Mutating a minibinder against a Ruminococcus DUF3846 protein

A lone arginine stood on a loop beside the aromatic-rich binding site of the target, a DUF3846 domain-containing protein from Ruminococcus sp. The binder was a 65-residue miniprotein that met this surface with two helices and their connecting loop. Nothing was measured at the bench: all structures and effects on binding were model predictions.

Target sequence: MNSEQFALLRIPSYGRMQMIPLTEKDVSERMLAGLLETDVTERMRVPAVPDSFPPDAVLCYFIDARGGERELPVNFIGTCFYHTGCPIYGDLILAICAQDSDLAAISGFTAEQYQTLADWLTEQFGSYLDRPENLS

Starting binder: SERERRFLYYVLVRGAKQLKGYGYTKEEQIELLKEFVKLFVKFRGYDEKAAEEVLQEVIEEVRAQ

The predicted pose of the binder on its target:
Amino acid sequence: MNSEQFALLRIPSYGRMQMIPLTEKDVSERMLAGLLETDVTERMRVPAVPDSFPPDAVLCYFIDARGGERELPVNFIGTCFYHTGCPIYGDLILAICAQDSDLAAISGFTAEQYQTLADWLTEQFGSYLDRPENLS
Amino acid sequence: SERERRFLYYVLVRGAKQLKGYGYTKEEQIELLKEFVKLFVKFRGYDEKAAEEVLQEVIEEVRAQ
Repeated sequence: MNSEQFALLRIPSYGRMQMIPLTEKDVSERMLAGLLETDVTERMRVPAVPDSFPPDAVLCYFIDARGGERELPVNFIGTCFYHTGCPIYGDLILAICAQDSDLAAISGFTAEQYQTLADWLTEQFGSYLDRPENLS
Repeated sequence: SERERRFLYYVLVRGAKQLKGYGYTKEEQIELLKEFVKLFVKFRGYDEKAAEEVLQEVIEEVRAQ
């Protein structure tokens, strides 16, 4: 039986995007909470997707719901995506959601989807993604 | 709008302080803030002239430090 390789894409608040390899397509909210080091996540729809994605794909990002309270760094890329009066704090984890709903099933990207998304992000946000060091 | 102007100002000021803490020079901070404003206008559809005015205010603050 053949299985596809799947991955999540993390956009850190500082530094280069990161591939998070998955052993299976399905992603739990517990896994995302662990990756974000939080008990509570929020999901939000990315307002645009690369043209090669299926037209019914719902691209979402997940954040620490308490990121502002915890005083995590502003995520500039996430803040560009979000249309309310609040910045986005901390790392983003991008995934596919079955629908635009907090209860929708979550899946990782195929290798082709991941690469398309990563190239698209680099084209749009390269100034923030090509700064590789944490200079603290 | 006034809310979006205040939001952009806040993000730029906090962002500059954040970049300073990462070790970026003033010139690097300003360059990154300029790129952010381009992206902000592009993705959120905010008025480009108003965004530029806020950006120039923050640039002056960065240079004064």

Each design mutated the template, the best binder so far, and was compared with it.

1. The mutations p.Tyr10Lys and p.Glu31Lys replaced a ring resting on target Pro87 and an acid paired with target Arg131. The design ranked worse and was dropped. Neither lysine found a lasting partner, and the lost packing or a positive charge near the arginine could have been responsible.

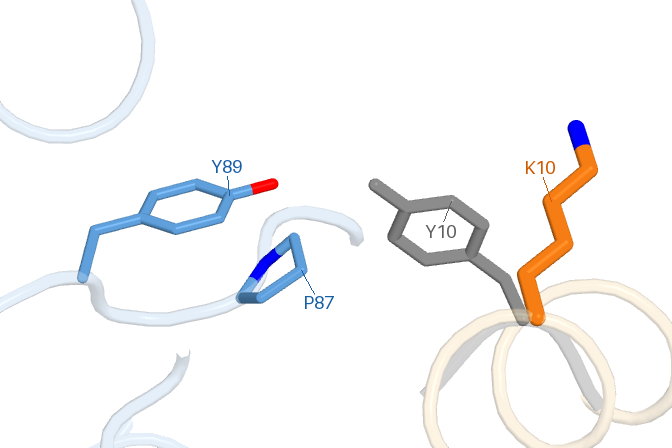
Close-up of p.Tyr10Lys with target Pro87 and Tyr89, showing the old side chain in gray, the new in orange and target residues in blue. These views use one predicted model apiece and draw its polar contacts as dashes; only those that persist from model to model count as bonds in the text.

2. In the second helix, p.Leu32Gln changed a residue that lay against target Tyr128 and Arg131 and hydrogen-bonded to Tyr128 through its backbone. Predicted affinity was essentially unchanged, so leucine stayed. Glutamine kept only the Tyr128 packing, while binder Val11 reached target Phe76, perhaps compensating.

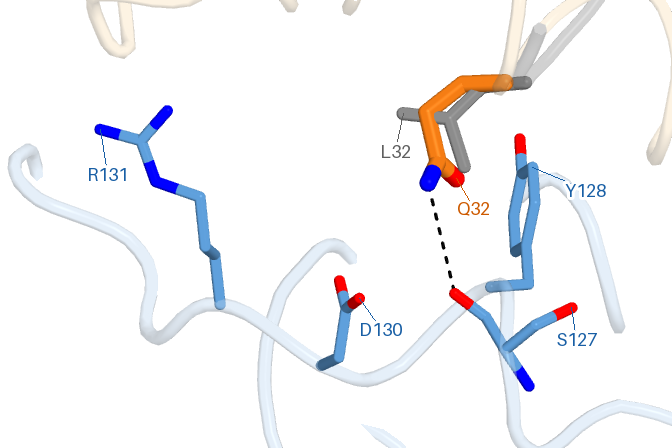
The p.Leu32Gln mutation with target Ser127, Tyr128, Asp130 and Arg131.

3. Together, p.Tyr22Trp, p.Leu32Asn and p.Leu33Tyr altered residues that respectively touched target Tyr14, leaned on target Tyr128 and Arg131, and grazed Tyr128. The design was inferior by the score and was discarded. The binder could not be placed reliably, leaving no contacts to explain why.

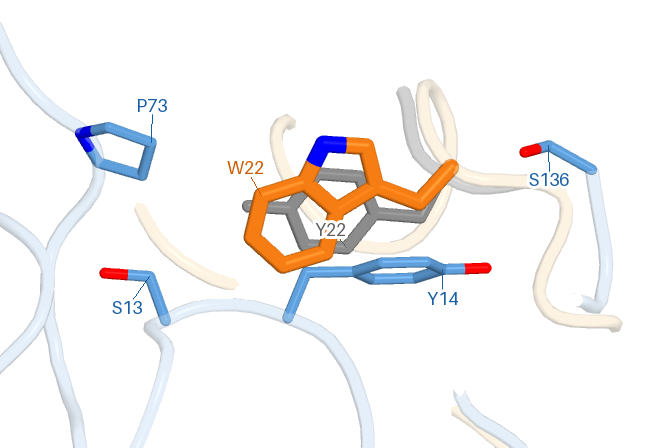
The p.Tyr22Trp mutation with target Ser13, Tyr14, Pro73 and Ser136.

4. The mutation p.Leu33Lys changed the leucine skimming target Tyr128, and p.Arg44Phe removed an arginine that touched target His83 and hydrogen-bonded to the target backbone at Thr79, Tyr82 and Thr84. Predicted affinity was far lower, and the template stood. The binding geometry became uncertain. Phenylalanine cannot donate those hydrogen bonds, though the lysine may also have cost something.

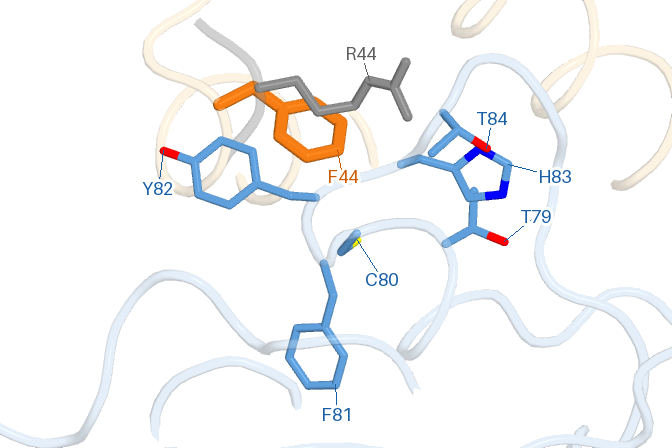
The p.Arg44Phe mutation with the target stretch from Thr79 to Thr84.

5. On its own, p.Phe36Gly removed a ring seated against target Phe76, Cys80 and Tyr128. This design was predicted to bind worse and was set aside. No dependable arrangement emerged; glycine probably left a hydrophobic gap and may have loosened the helix.

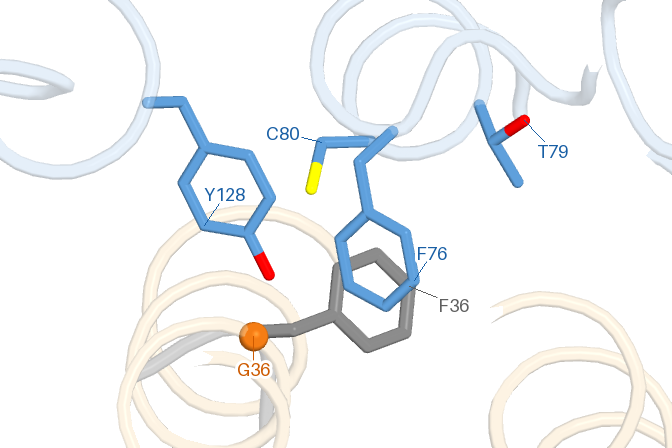
The p.Phe36Gly mutation with target Phe76, Thr79, Cys80 and Tyr128.

6. In the binder's loop, p.Tyr24Glu replaced a tyrosine that hydrogen-bonded to target Tyr14 and packed against both it and target Arg131. The design ranked far better and became the template. Glutamate preserved both interactions with Tyr14 and formed a salt bridge with Arg131, although binder Leu39 lost touch with target Tyr128. Pairing the arginine's charge plausibly drove the gain.

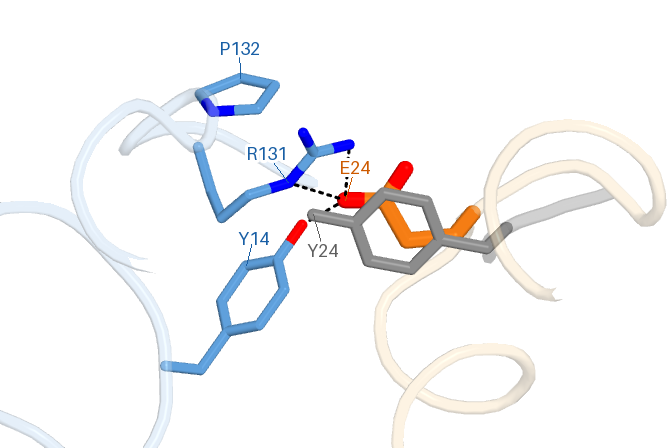
The p.Tyr24Glu mutation with target Tyr14, Arg131 and Pro132.

7. In the first helix, p.Tyr10Ala shortened the residue on target Pro87, and p.Leu19Ile reshaped one touching target Tyr14 and Phe76. Predicted affinity fell sharply, and neither was kept. Alanine made no persistent contact, isoleucine retained only Phe76, and binder Glu24 and Phe36 also shed some packing. Thinner hydrophobic coverage was a likely cause.

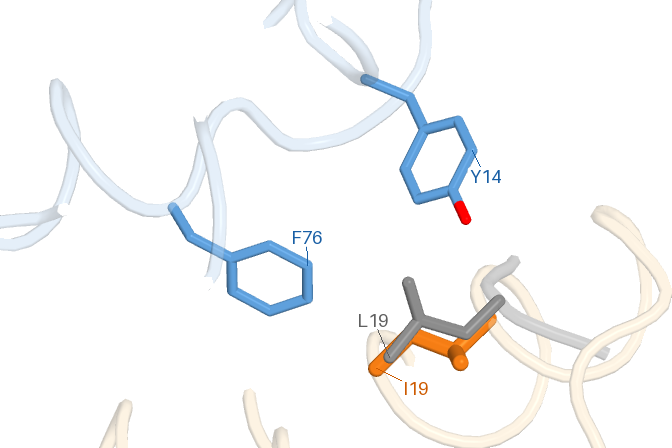
The p.Leu19Ile mutation with target Tyr14 and Phe76.

8. This design combined p.Val11Ile, at a contact with target Pro87, p.Tyr22Phe, at one with target Tyr14, and p.Glu24Leu, at the acid bonded to target Tyr14 and Arg131. It ranked far worse and was dropped. Ile11 kept its partner, Phe22 added target Pro73, and Leu24 lay against target Tyr14 and Leu135. The extra packing apparently did not offset the lost polar bonds or some cost of the other mutations.

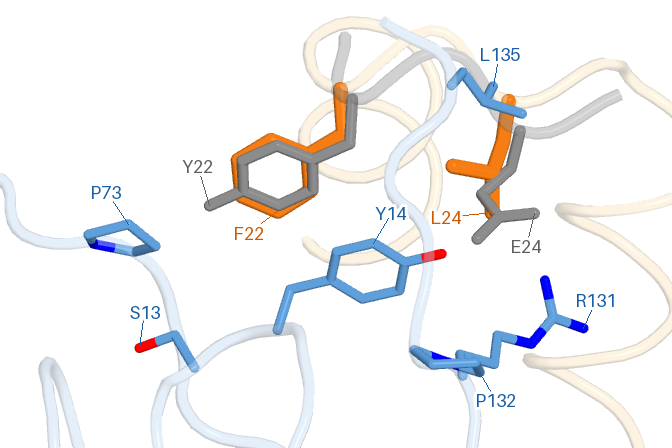
The p.Tyr22Phe and p.Glu24Leu mutations with target Ser13, Tyr14, Pro73, Arg131, Pro132 and Leu135.

9. Here p.Glu24Leu again removed the bonds to target Tyr14 and Arg131, now alongside p.Leu39Lys, at a residue touching target Phe125. The design ranked about level, and the template remained. Leu24 merely packed against Tyr14, but Lys39 kept Phe125 and bonded to the backbone of target Gln124, while binder Phe43 gained target His83 and Trp120. These additions may have balanced the loss; either way, a missing salt bridge was not always decisive.

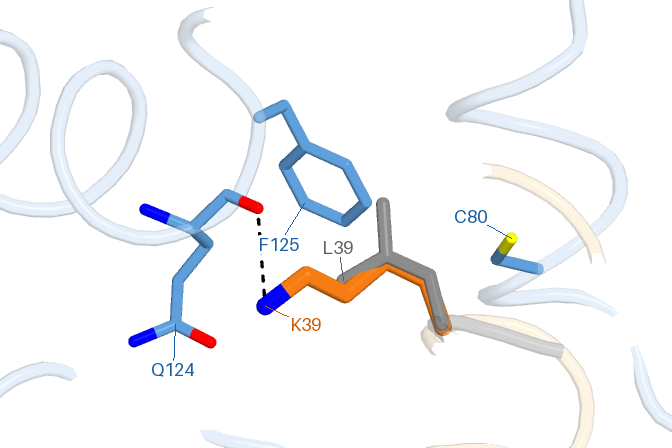
The p.Leu39Lys mutation with target Cys80, Gln124 and Phe125.

10. The mutation p.Phe7Ile replaced a ring spread over target Thr79, Gly85, Cys86 and Pro87, while p.Leu12Met changed a residue without regular target contact. The pair was superior by the score and was carried forward. Ile7 touched only Gly85 and Pro87, and Met12 still had no partner. Binder Leu33 reached target Phe76, and binder Arg44 traded target His83 and Thr84 for packing against Tyr82. The contacts offered no clear explanation.

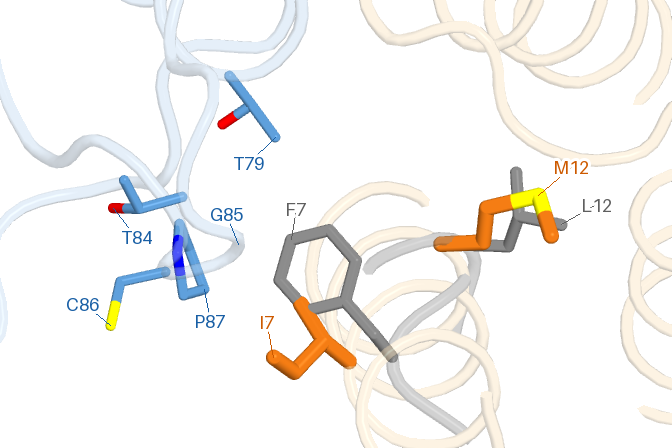
The p.Phe7Ile and p.Leu12Met mutations with target Thr79, Thr84, Gly85, Cys86 and Pro87.

11. With p.Glu28Gln and p.Leu39Arg, the design changed an acid brushing target Arg131 and the leucine on target Phe125. Predicted affinity hardly moved, and neither was adopted. Gln28 remained peripheral, while Arg39 kept Phe125 and hydrogen-bonded to the side chain and backbone of target Gln124. Such bonds may have done little more than replace bonds to water.

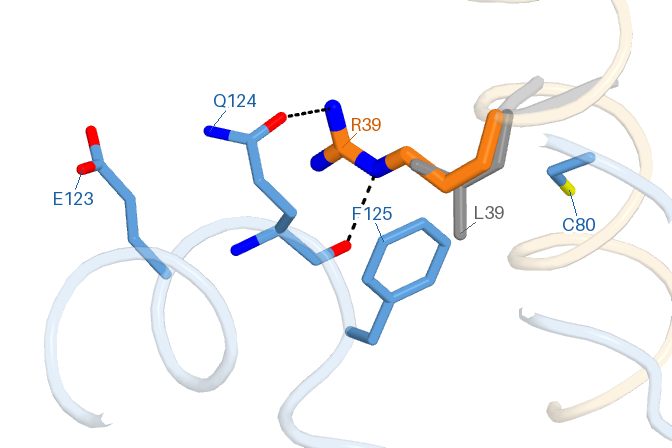
The p.Leu39Arg mutation with target Cys80, Glu123, Gln124 and Phe125.

12. The mutation p.Glu24Arg reversed the charge bonded to target Tyr14 and Arg131, and p.Phe36Trp enlarged the ring against target Phe76, Thr79, Cys80 and Tyr128. The design was predicted to bind worse and was discarded. Arg24 kept only the Tyr14 hydrogen bond. Trp36 retained its neighbors and bonded to the Phe76 backbone, but contacts shifted around binder Ile7 and Arg44. Repulsion from Arg131 or the larger ring's bulk could have been the cause.

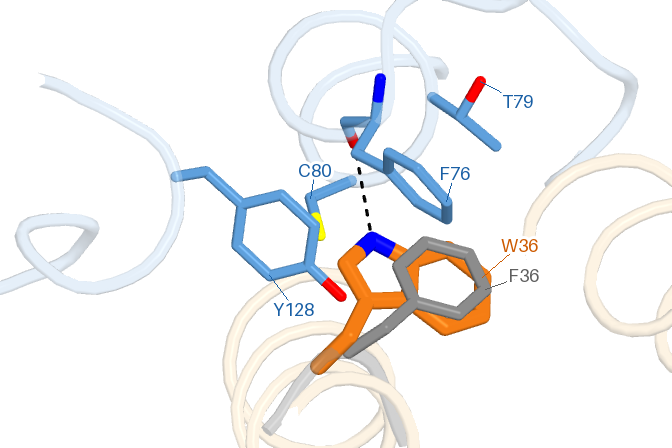
The p.Phe36Trp mutation with target Phe76, Thr79, Cys80 and Tyr128.

13. Next, p.Tyr22Met replaced the ring on target Tyr14, and p.Phe40Tyr added a hydroxyl to one only just reaching target Thr79 and Cys80. Predicted affinity was higher, making this the template. Met22 held Tyr14 and Tyr40 settled against Thr79, although binder Ile7 and Arg44 lost some contacts. Closer packing at position 40 may have helped, but neither mutation was tested alone.

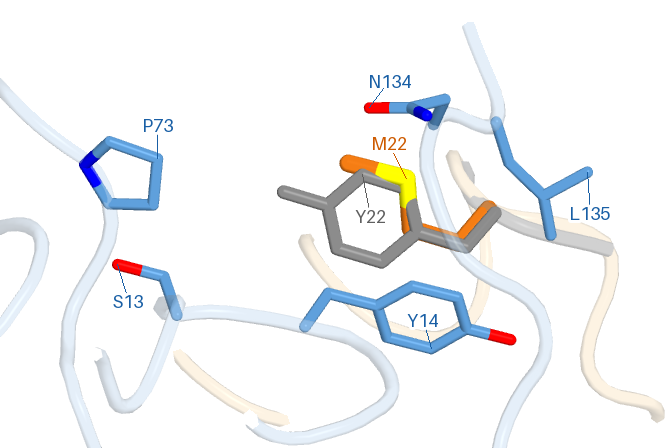
The p.Tyr22Met mutation with target Ser13, Tyr14, Pro73, Asn134 and Leu135.

14. The reversion p.Met22Tyr, at the contact with target Tyr14, came with p.Gln29Ile, which had no stable target partner, and p.Leu39Gly, which removed the side chain on target Phe125. The design ranked better and took over as template. Tyr22 kept Tyr14, Ile29 remained unpartnered, and Gly39 scarcely met the target. Binder Glu35, however, now touched Phe125 and bonded to the backbone of target Gly126 and Ser127. Removing the leucine possibly let this helix sit closer.

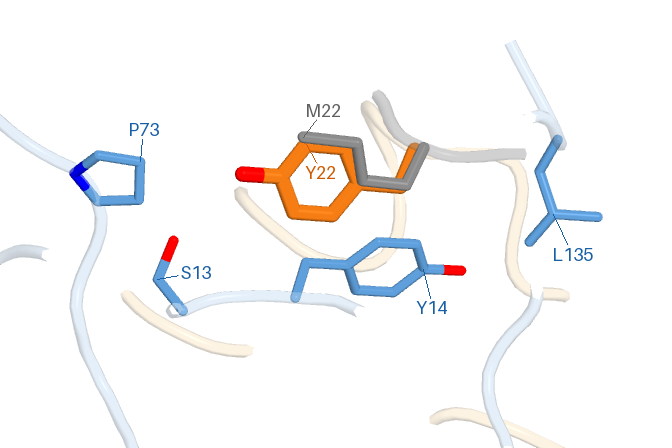
The p.Met22Tyr mutation with target Ser13, Tyr14, Pro73 and Leu135.

15. The mutation p.Arg14Glu replaced an arginine bonded to the backbone of target Leu72 and lying against target Val74 and Tyr89. With it came p.Leu19Tyr, at a contact with target Tyr14 and Phe76, and p.Tyr22Asp, also beside Tyr14. The design was far inferior by the score and was dropped. Glu14 only grazed Val74, whereas Tyr19 added target Tyr128 and Asp22 still touched Tyr14. Losing the arginine's hydrogen bond and reach was a plausible, though not isolated, cause.

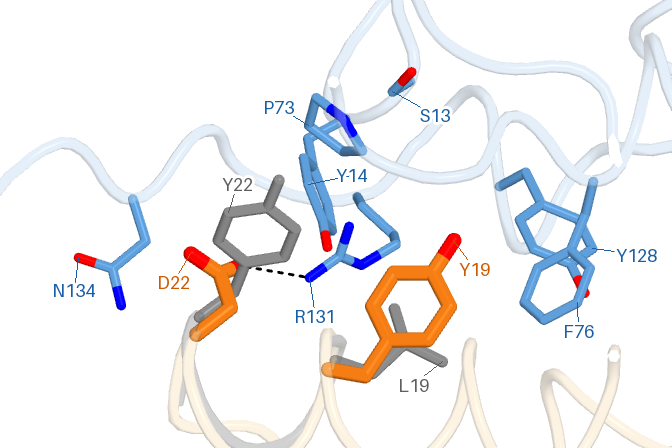
The p.Leu19Tyr and p.Tyr22Asp mutations with target Ser13, Tyr14, Pro73, Phe76, Tyr128, Arg131 and Asn134.

16. The single mutation p.Leu33Arg replaced the leucine against target Phe76. It was predicted to bind far worse, and leucine stayed. Arginine kept Phe76 and hydrogen-bonded to target Tyr128, and binder Glu28 paired with target Arg131, but binder Arg14 lost its bond to target Leu72. A large polar side chain probably suited this hydrophobic spot poorly, consistent with the designs carrying tyrosine or lysine here.

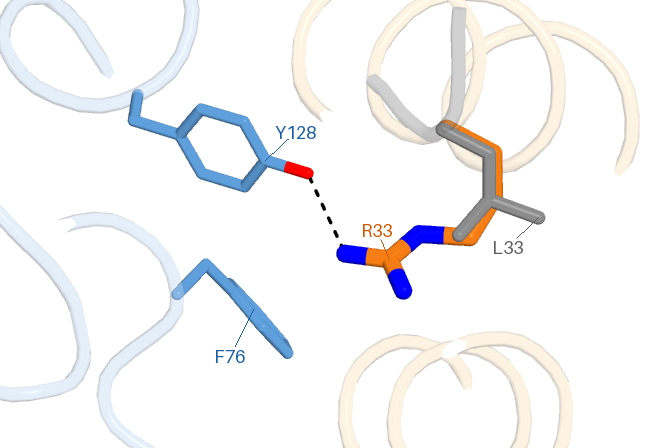
The p.Leu33Arg mutation with target Phe76 and Tyr128.

The best overall was design 14, which ranked far better than the start and had a confidently predicted interface. It carried p.Phe7Ile, p.Leu12Met, p.Tyr24Glu, p.Gln29Ile, p.Leu39Gly and p.Phe40Tyr.

Final binder: SERERRILYYVMVRGAKQLKGYGETKEEIIELLKEFVKGYVKFRGYDEKAAEEVLQEVIEEVRAQ

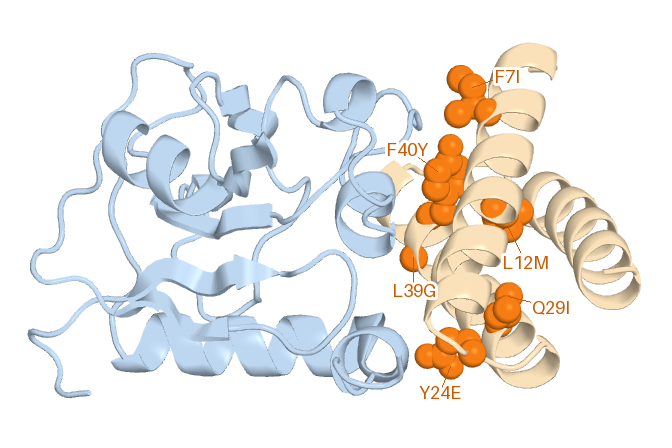
The final complex, with the target pale blue, the binder pale orange and side chains differing from the start as orange spheres.

For this target, the predictions favored a hydrophobic center: binder Leu19, Leu33 and Phe36 against target Phe76, binder Tyr40 on target Thr79, and binder Phe43 among target Cys80, Phe81, Trp120 and Phe125. Around it, they most clearly favored an acid at binder position 24, bonded to target Tyr14 and Arg131. Binder Arg14, Gln18, Glu35 and Arg44 supplied hydrogen bonds to the target backbone, while binder position 39 accepted anything from glycine to arginine among the residues tried.

The predictions argued directly against glycine at binder position 36 and arginine at 33. With less certainty, because other mutations came along, they also disfavored positive charges facing target Arg131 and the replacement of binder Tyr10, Arg14, Leu19 or Arg44.